Antibody variants against ribosomal protein bS6

The surface this antibody Fv covers on bS6, a protein of the bacterial small ribosomal subunit, is mostly helical, with adjoining loops. It mixes charged and polar side chains with a few hydrophobic ones. Every structure and change in binding described here is predicted, not measured.

Target sequence: MITYELTVILRNKEVESLIDRVKDILKKHGAGILSDNSLGVKKLAYEIDRESEGYYLFMNAQIPPDSVKKIISEFRLNNNILRHLFVKIKKAAIA

Starting antibody: VH: QVQLVQSGAEVKKPGASVKVSCKASGYTFTSNLINWVRQAPGQGLEWMGWIDPGHGDTDYAQKVQGRVTMTADTSTSTAYMDLRSLRSDDTAVYYCARRGDSDDNYYFDVWGQGTTVTVSS VL: DIVMTQTPLSLSVTPGQPASISCKSSQSLVSDDGLSYLYWYLQKPGQPPQLLIYEVSNRFSGVPDRFSGSGSGTDFTLKISRVEAEDVGIYYCMQMYSVPITFGQGTKVEIK

A model of the two together, with the target as the first chain:
Amino acid sequence: MITYELTVILRNKEVESLIDRVKDILKKHGAGILSDNSLGVKKLAYEIDRESEGYYLFMNAQIPPDSVKKIISEFRLNNNILRHLFVKIKKAAIA
Amino acid sequence: QVQLVQSGAEVKKPGASVKVSCKASGYTFTSNLINWVRQAPGQGLEWMGWIDPGHGDTDYAQKVQGRVTMTADTSTSTAYMDLRSLRSDDTAVYYCARRGDSDDNYYFDVWGQGTTVTVSS
Amino acid sequence: DIVMTQTPLSLSVTPGQPASISCKSSQSLVSDDGLSYLYWYLQKPGQPPQLLIYEVSNRFSGVPDRFSGSGSGTDFTLKISRVEAEDVGIYYCMQMYSVPITFGQGTKVEIK
């Protein structure tokens, strides 16, 4: 298990369902969600897929190393997920 | 063995709707996305969208957005593609394809036999 | 949308001779994980497409070793070392880097 800080930018429609979807993708691949924090709708620095705004979701999750590529692919192939950023976190610094 | 078996050929008039079925067997239906791809006569392959049978969410190609609905019935392991307001340029063979798992990622590994939809006046 | 361009669009090959098909994408298919999401399919006459090569160079189960894929970034190649009668059909490259998923125009391979 490796701990990640995730930033996920969602289309601003049916956001509750999209948040559940993001969490389900993570759980499907064996991730443990440690925390999540919805930052709400924010203006994008530049247009993404014809959207000028996005819904920002922050998460901390423990992800099996061999699952990360499949999770990234699921996010990349979902038109409702505008951006995703995975930042590996040193485990000792979090505890 | 993994199989996708589609419903039979359809002949429709412009303005009608068509609903193509895709019955899955040999795997856990809710574990994999189902993609729909069509092929007009003498032409290449065009992706139409996907459905996640486990969660019910979908993503549609822009060209068919607003005219298509993809659904799944988990009790019968059957995916459906409903295309409305048919036009002559919707004449095609419609395929369902499973998004299967490779070691590191995904591929379309199993395809249905195809369903011919003819739209003519 | 990522445009996939195949060349040639048609090949006539003497049995036992090699064949080569090029596929170019309008943008890079390499993700941050170093993988390229380029796939090759064969559609034999009257059949649905069947997977040959996934992620540039990996042969799908049951695909003969006379089929090989190579390339990176935006330039990809499918090679058939010795074309056989059963290889007749239309070959498509496909990208699964982003939605919408897109295909090349197809390359028809036939025996002369």
């Amino acid at each position: 298990m490796i701990t990640y800080e995730l930033t996920v930018i969602l289309r601003n429609k049916e956001v509750e369902s999209l948040i559940d979807r993001v969490k389900d993708i993570l759980k499907k691949h064996g991730a443990g969600i440690l925390s999540d924090n919805s930052l709400g709708v924010k203006k994008l620095a530049y247009e993404i897929d014809r959207e000028s705004e996005g819904y920002y979701l922050f998460m901390n999750a423990q992800i099996p190393p061999d699952s990360v590529k499949k999770i990234i692919s699921e996010f990349r192939l979902n038109n409702n997920i505008l951006r995703h950023l995975f930042v590996k976190i040193k485990k000792a610094a979090i505890a | 063995q993994v199989q996708l078996v589609q419903s039979g050929a359809e002949v429709k008039k412009p303005g009608a709707s068509v609903k193509v079925s895709c019955k899955a067997s040999g795997y856990t239906f809710t574990s994999n996305l189902i993609n729909w791809v069509r092929q007009a006569p003498g032409q290449g392959l065009e992706w139409m969208g996907w459905i996640d049978p486990g969660h019910g969410d979908t993503d549609y190609a822009q060209k068919v957005q607003g005219r298509v609905t993809m659904t799944a019935d988990t009790s019968t392991s059957t995916a459906y593609m409903d295309l409305r307001s048919l036009r002559s340029d919707d004449t095609a063979v419609y395929y369902c394809a499973r998004r299967g798992d490779s070691d590191d990622n995904y591929y379309f590994d199993v395809w249905g036999q195809g369903t011919t939809v003819t739209v003519s006046s | 949308d990522i445009v996939m361009t195949q060349t040639p669009l048609s090949l006539s090959v003497t049995p036992g001779q090699p064949a080569s098909i090029s596929c170019k994408s309008s943008q890079s298919l390499v993700s941050d994980d170093g993988l390229s999401y380029l796939y090759w399919y064969l559609q034999k006459p009257g059949q649905p497409p069947q997977l040959l090569i996934y992620e540039v160079s990996n042969r799908f189960s049951g695909v003969p070793d006379r089929f090989s894929g190579s390339g990176s970034g935006t330039d990809f190649t499918l090679k058939i070392s010795r074309v056989e009668a059963e290889d007749v059909g239309i070959y498509y490259c496909m990208q699964m880097y982003s939605v919408p998923i897109t295909f090349g125009q197809g390359t028809k391979v036939e025996i002369k």

Numbering is sequential along each chain. Antibody residues are marked VH or VL, and unmarked residues belong to the target. Each mutant is built on the template, the best design so far.

The first mutant changes VL Met96 to Leu and VL Val99 to Leu in CDR-L3. Both original residues rest against Leu77, and the valine also meets Asn79. Predicted recognition of the target is poorer than in the template. No reliable pose emerges to explain why.

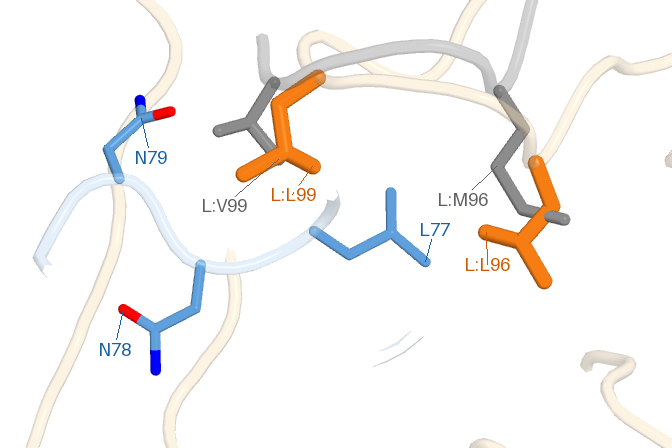
VL Met96 to Leu and VL Val99 to Leu, with old side chains gray, new ones orange, and target Leu77, Asn78 and Asn79 blue. Here and below, any dashes link polar atoms that lie close in one sampled model; the discussion ignores those that don't recur across predictions.

VH Asn105 to Trp replaces a CDR-H3 hydrogen-bond partner of Ser73, while VL Met96 to Leu again alters the contact with Leu77. With this pair, modelled binding appears diminished. The geometry is uncertain, so neither replacement can be singled out.

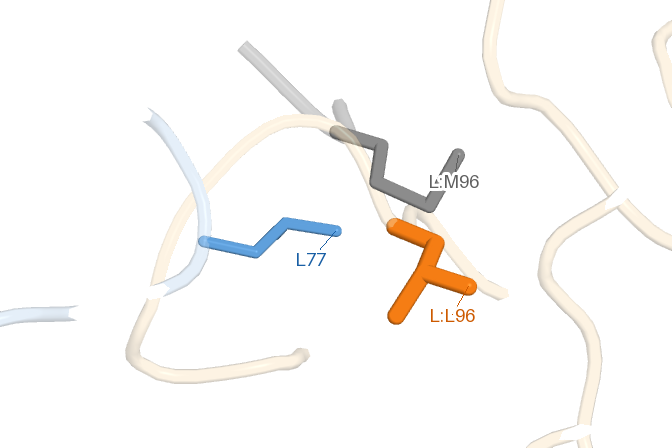
VL Met96 to Leu beside Leu77.

VH Asp52 to Asn in CDR-H2 and VH Arg99 to Thr in CDR-H3 replace residues that form salt bridges with Arg21 and Glu74, respectively. Benchmarked against the template, this mutant ranks lower for predicted binding. Its contacts are unresolved, but neutral side chains cannot keep either bridge, a plausible cost.

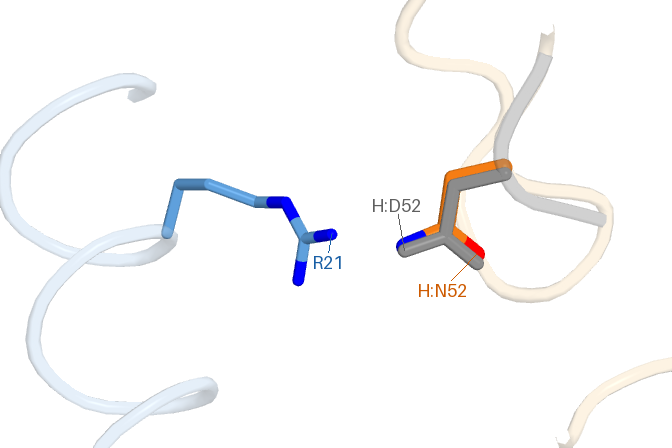
VH Asp52 to Asn near Arg21, laid onto the template's pose.

Next, VH Thr58 to Arg accompanies VH Arg99 to Leu. The threonine has no consistent target contact, while VH Arg99 pairs with Glu74 but lies near the positive Lys28. The computed effect is to weaken binding. No dependable structure results, though losing the bridge may outweigh any relief from repulsion.

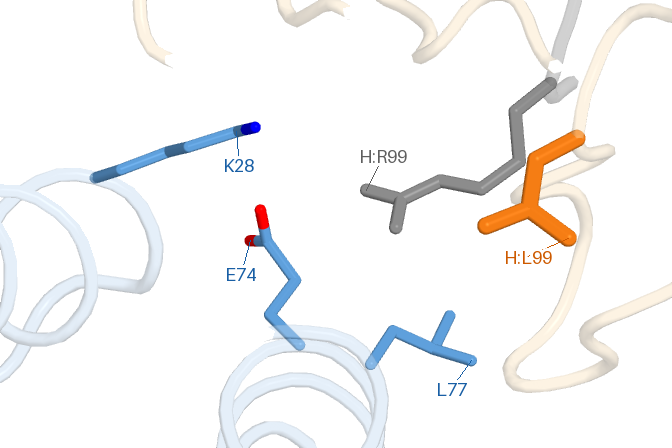
VH Arg99 to Leu with Lys28, Glu74 and Leu77.

VH Asp59 to Asn comes with VH Tyr106 to Ile. The aspartate hydrogen-bonds to the Asn79 backbone; the tyrosine hydrogen-bonds to His29 and Glu74 and lies against Lys70, Ser73 and Glu74. If these replacements go ahead, the template is expected to remain the better binder. The pose is unsettled, but isoleucine lacks both ring and hydroxyl, which probably matters at so connected a position.

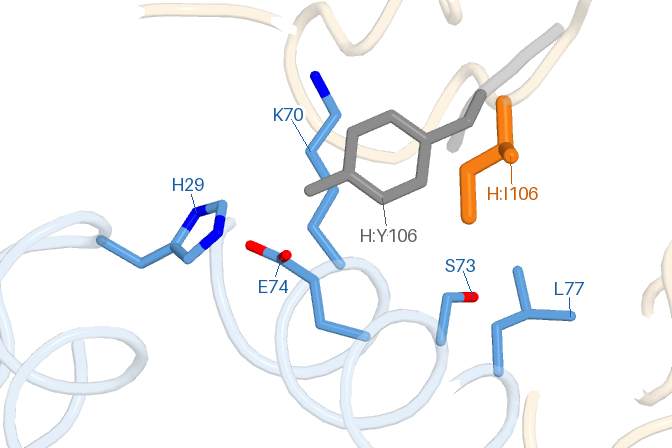
VH Tyr106 to Ile among His29, Lys70, Ser73 and Glu74, on the template's pose.

VL Ser31 to Asp alters a CDR-L1 residue that grazes Arg76, and VL Val99 to Gln alters the contact with Leu77 and Asn79. In this mutant, predicted recognition falls below the template's. Without a trustworthy pose, the cause stays open.

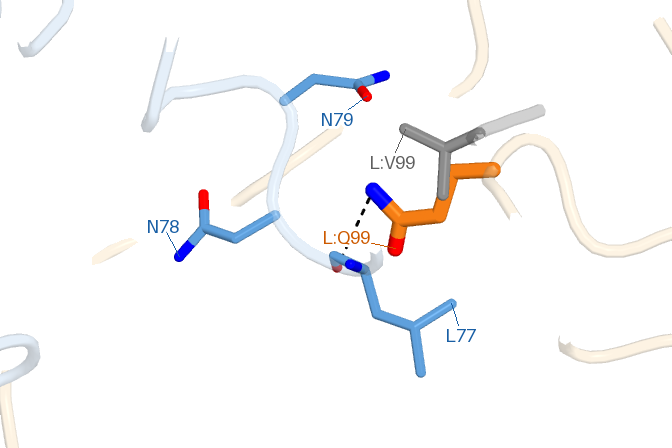
VL Val99 to Gln beside Leu77, Asn78 and Asn79.

VH Thr58 to Asn, at a position with no stable target contact, is paired with VL Asp33 to Ser, where the aspartate leans on Lys69. In their presence, computed binding appears reduced. The new contacts are unknown, although removing an acid beside a lysine could sacrifice some attraction.

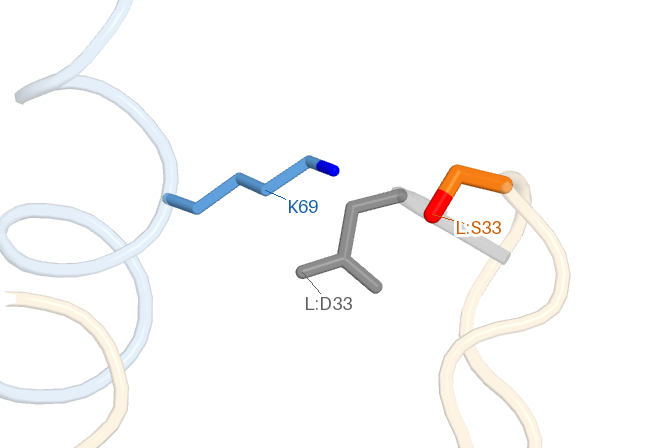
VL Asp33 to Ser near Lys69, on the template's pose.

VL Tyr37 to Ser and VL Met96 to Gln replace side chains lying against Arg76 and Leu77, respectively. This mutant ranks below the template for predicted binding. It cannot be placed reliably, but a smaller residue and a more polar one might cover this patch less well.

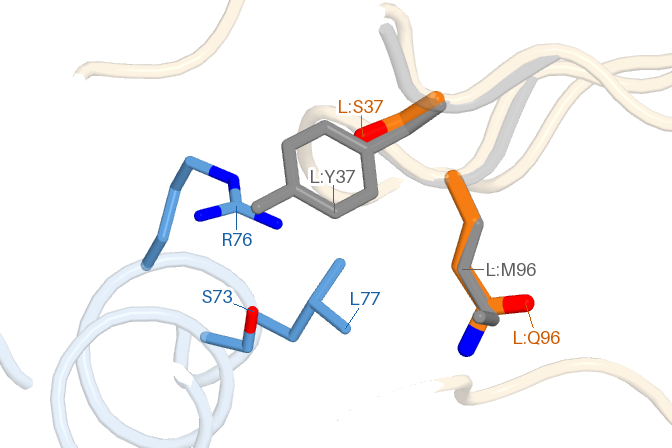
VL Tyr37 to Ser and VL Met96 to Gln with Ser73, Arg76 and Leu77, on the template's pose.

VL Ser31 to Glu and VL Leu35 to Asp change CDR-L1 residues that only brush Arg76 and Lys69, respectively. What the pair does to predicted binding is strengthen it, and this mutant becomes the template. VL Glu31 forms a salt bridge with Arg76 and rests on Ile72, while VL Asp35 bridges to Lys69. Turning two marginal contacts into charge pairs probably explains the gain, though their shares cannot be separated.

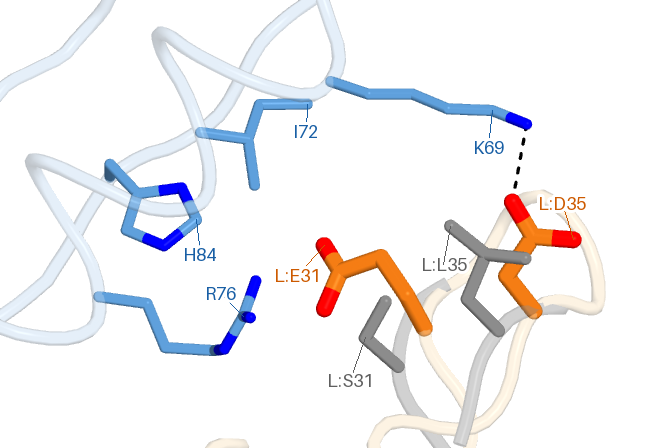
VL Ser31 to Glu and VL Leu35 to Asp with Lys69, Ile72, Arg76 and His84.

VH Asn105 to Gly is combined with VL Val99 to Ser. The asparagine now just skims Lys69, Lys70 and Ser73, and the valine still meets Leu77 and Asn79. If both are replaced, the template is predicted to stay ahead. The glycine makes no lasting contact, while the serine touches Leu77 and forms a backbone-to-backbone hydrogen bond with Arg76. Losses elsewhere may be responsible: the VH His55 hydrogen bond to Arg21, the VH Asp104 bridge to Lys69 and the VL Tyr37 contact with Arg76. VH Arg99 also comes near the like-charged Arg21.

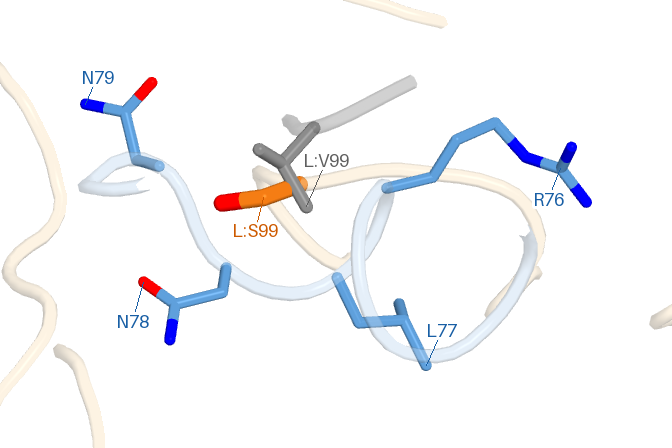
VL Val99 to Ser with Arg76, Leu77, Asn78 and Asn79.

VL Tyr37 to Trp and VL Tyr97 to Gln replace two tyrosines that lie against Arg76, the second also making a backbone hydrogen bond to it. Here predicted recognition is far poorer than in the template. No credible pose is available, so disturbed aromatic packing around the arginine is only a possibility.

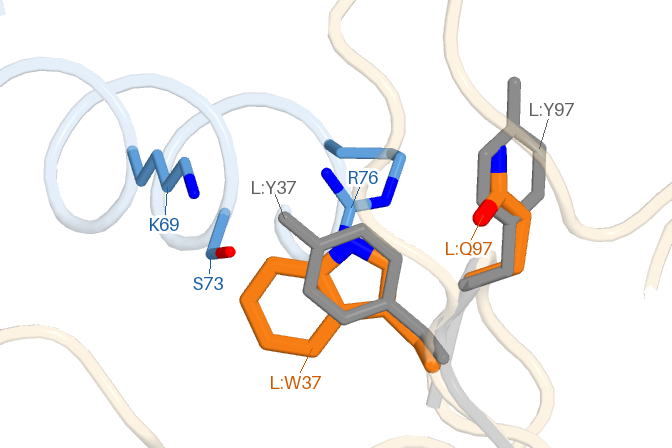
VL Tyr37 to Trp and VL Tyr97 to Gln with Lys69, Ser73 and Arg76, on the template's pose.

VH His55 to Ser replaces a CDR-H2 residue that touches and hydrogen-bonds to Arg21, while VH Asn105 to Gly again removes the side chain skimming Lys69, Lys70 and Ser73. With these replacements, modelled binding appears enhanced, and both enter the template. The serine keeps the hydrogen bond, the glycine grazes Lys70, and VH Trp50 and VH Asp52 now press against Arg21. A smaller neighbour may let that arginine settle closer. The glycine has now accompanied both a loss and a gain, so its own effect is unclear.

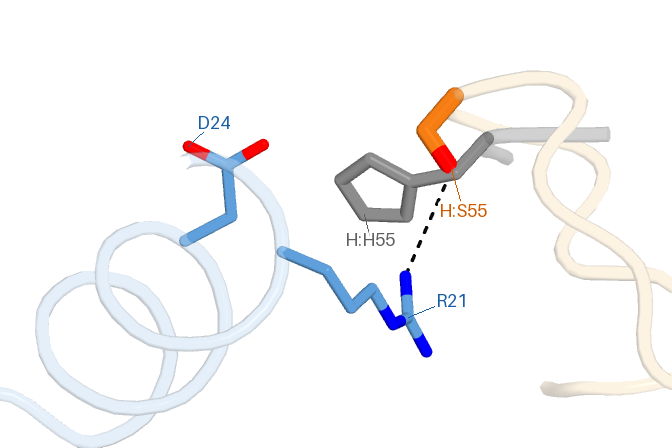
VH His55 to Ser beside Arg21 and Asp24.

VH Asp59 to Tyr and VL Val99 to Thr both change neighbours of Asn79. The aspartate touches it and hydrogen-bonds to its backbone, and the valine also contacts Leu77. Set against the template, this mutant ranks far lower for predicted binding. Its placement is uncertain, but a bulky tyrosine might crowd the target loop.

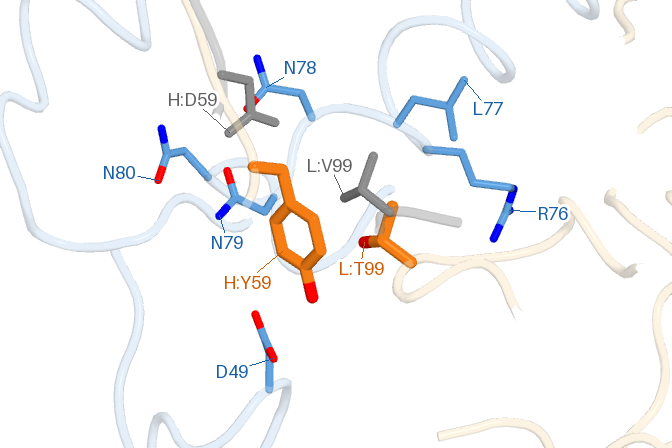
VH Asp59 to Tyr and VL Val99 to Thr with Asp49 and Arg76 through Asn80.

VH Asp103 to Glu lengthens a side chain that scarcely reaches Lys70, and VL Val99 to Ser revisits the contact with Leu77 and Asn79. The computed effect is to strengthen binding, and both are carried forward. The glutamate still only brushes Lys70. The serine again touches Leu77 and bonds backbone to backbone with Arg76, but now also hydrogen-bonds to Asn79. VL Asp33 gains contact with Lys69, while VL Glu31 leaves Ile72 and VL Tyr37 leaves Lys69 and Arg76. The added hydrogen bond may help, but the earlier serine mutant suggests that any benefit depends on the surrounding residues.

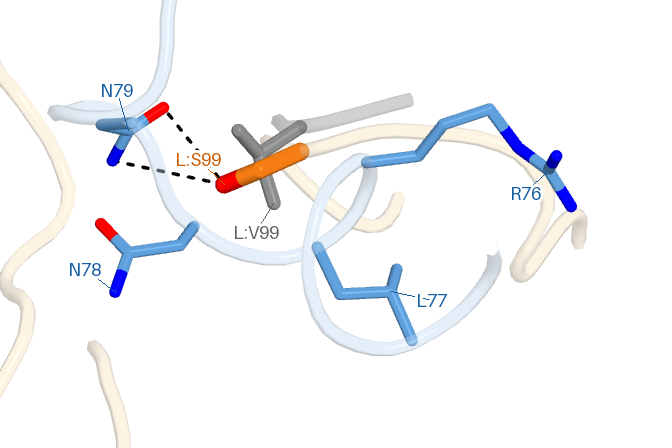
VL Val99 to Ser beside Arg76, Leu77, Asn78 and Asn79.

VH Leu33 to Glu changes a CDR-H1 residue lightly touching Arg21 and Glu74, and VL Glu31 to Asp shortens the salt-bridge partner of Arg76. If these go ahead, the template is expected to be much the better binder. VH Glu33 bridges to Arg21 but sits near the negative Glu74, and VL Asp31 pairs with Lys69 instead of Arg76. Lys70 loses its bridge to VH Asp101 and its hydrogen bond to VH Ser102. Repulsion and lost contacts plausibly outweigh the gains, which include a VL Tyr37 hydrogen bond to Ser73.

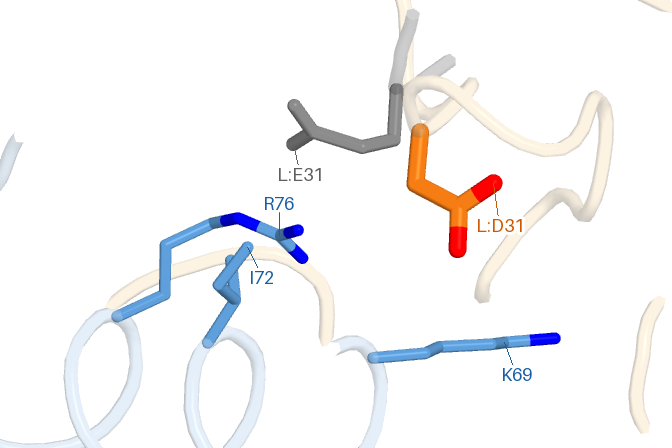
VL Glu31 to Asp with Lys69, Ile72 and Arg76.

VH Arg99 to Asn and VH Asp101 to Ser neutralise the CDR-H3 salt-bridge partners of Glu74 and Lys70. In this mutant, predicted recognition is poorer than in the template. The pose shifts, with the asparagine grazing Leu77 and the serine resting on Lys70. Despite some new contacts, VH Trp50 parts from Arg21 and VH Asp59 from Asn79, suggesting that the two bridges help position the wider interface.

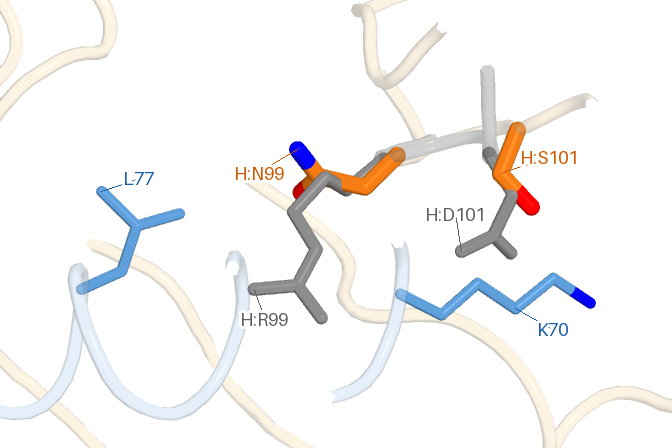
VH Arg99 to Asn and VH Asp101 to Ser with Lys70 and Leu77, the template laid onto the mutant's pose.

VL Glu31 to Lys reverses the charge paired with Arg76, and VL Met96 to Leu changes a residue now only just reaching Leu77. In their presence, modelled binding appears greatly diminished. There is no reliable pose, but repulsion between the new lysine and Arg76 is a likely contributor.

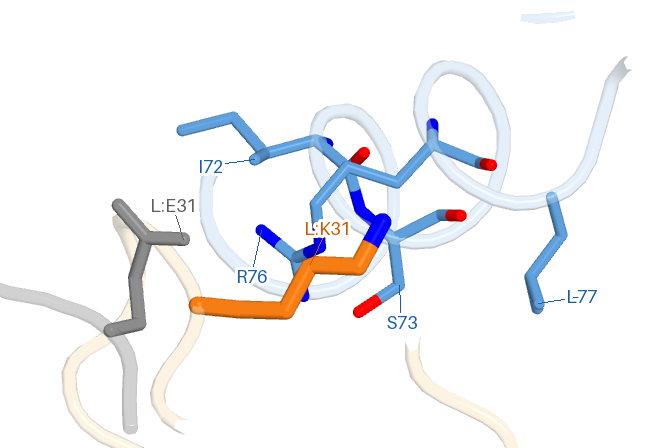
VL Glu31 to Lys with Ile72, Ser73, Arg76 and Leu77, on the template's pose.

The best design carries VH His55 to Ser, VH Asp103 to Glu, VH Asn105 to Gly, VL Ser31 to Glu, VL Leu35 to Asp and VL Val99 to Ser. It ranks far above the start for predicted binding, and its interface is modelled with moderate confidence.

Final antibody: VH: QVQLVQSGAEVKKPGASVKVSCKASGYTFTSNLINWVRQAPGQGLEWMGWIDPGSGDTDYAQKVQGRVTMTADTSTSTAYMDLRSLRSDDTAVYYCARRGDSEDGYYFDVWGQGTTVTVSS VL: DIVMTQTPLSLSVTPGQPASISCKSSQSLVEDDGDSYLYWYLQKPGQPPQLLIYEVSNRFSGVPDRFSGSGSGTDFTLKISRVEAEDVGIYYCMQMYSSPITFGQGTKVEIK

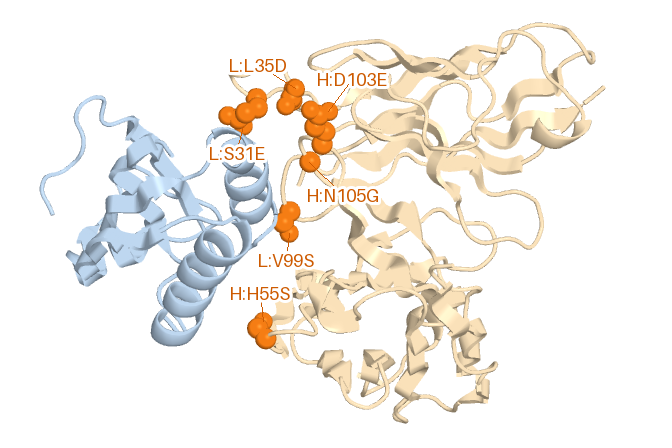
The final complex, with the target pale blue, the antibody pale orange and side chains that differ from the start as orange spheres.

Against this target, the predictions favor acids facing its basic residues: VH Asp52 and VH Asp57 at Arg21, VH Asp101 at Lys70, VH Asp104 and VL Asp35 at Lys69, and the longer VL Glu31 at Arg76. They favor keeping positive VH Arg99 opposite Glu74, aromatic VH Tyr106 across Lys70, Ser73 and Glu74, and VH Trp50 and VL Tyr97 against Arg21 and Arg76, respectively. Compact hydrogen-bonding residues appear to suit VH positions 55 and 59 and, in some backgrounds, VL position 99.

Because every replacement comes with a partner, these single-position preferences remain inferences. With that caution, the predictions argue against neutralising salt bridges, replacing the interface tyrosines, adding bulk beside Asn79, or introducing a like charge next to Glu74 or Arg76.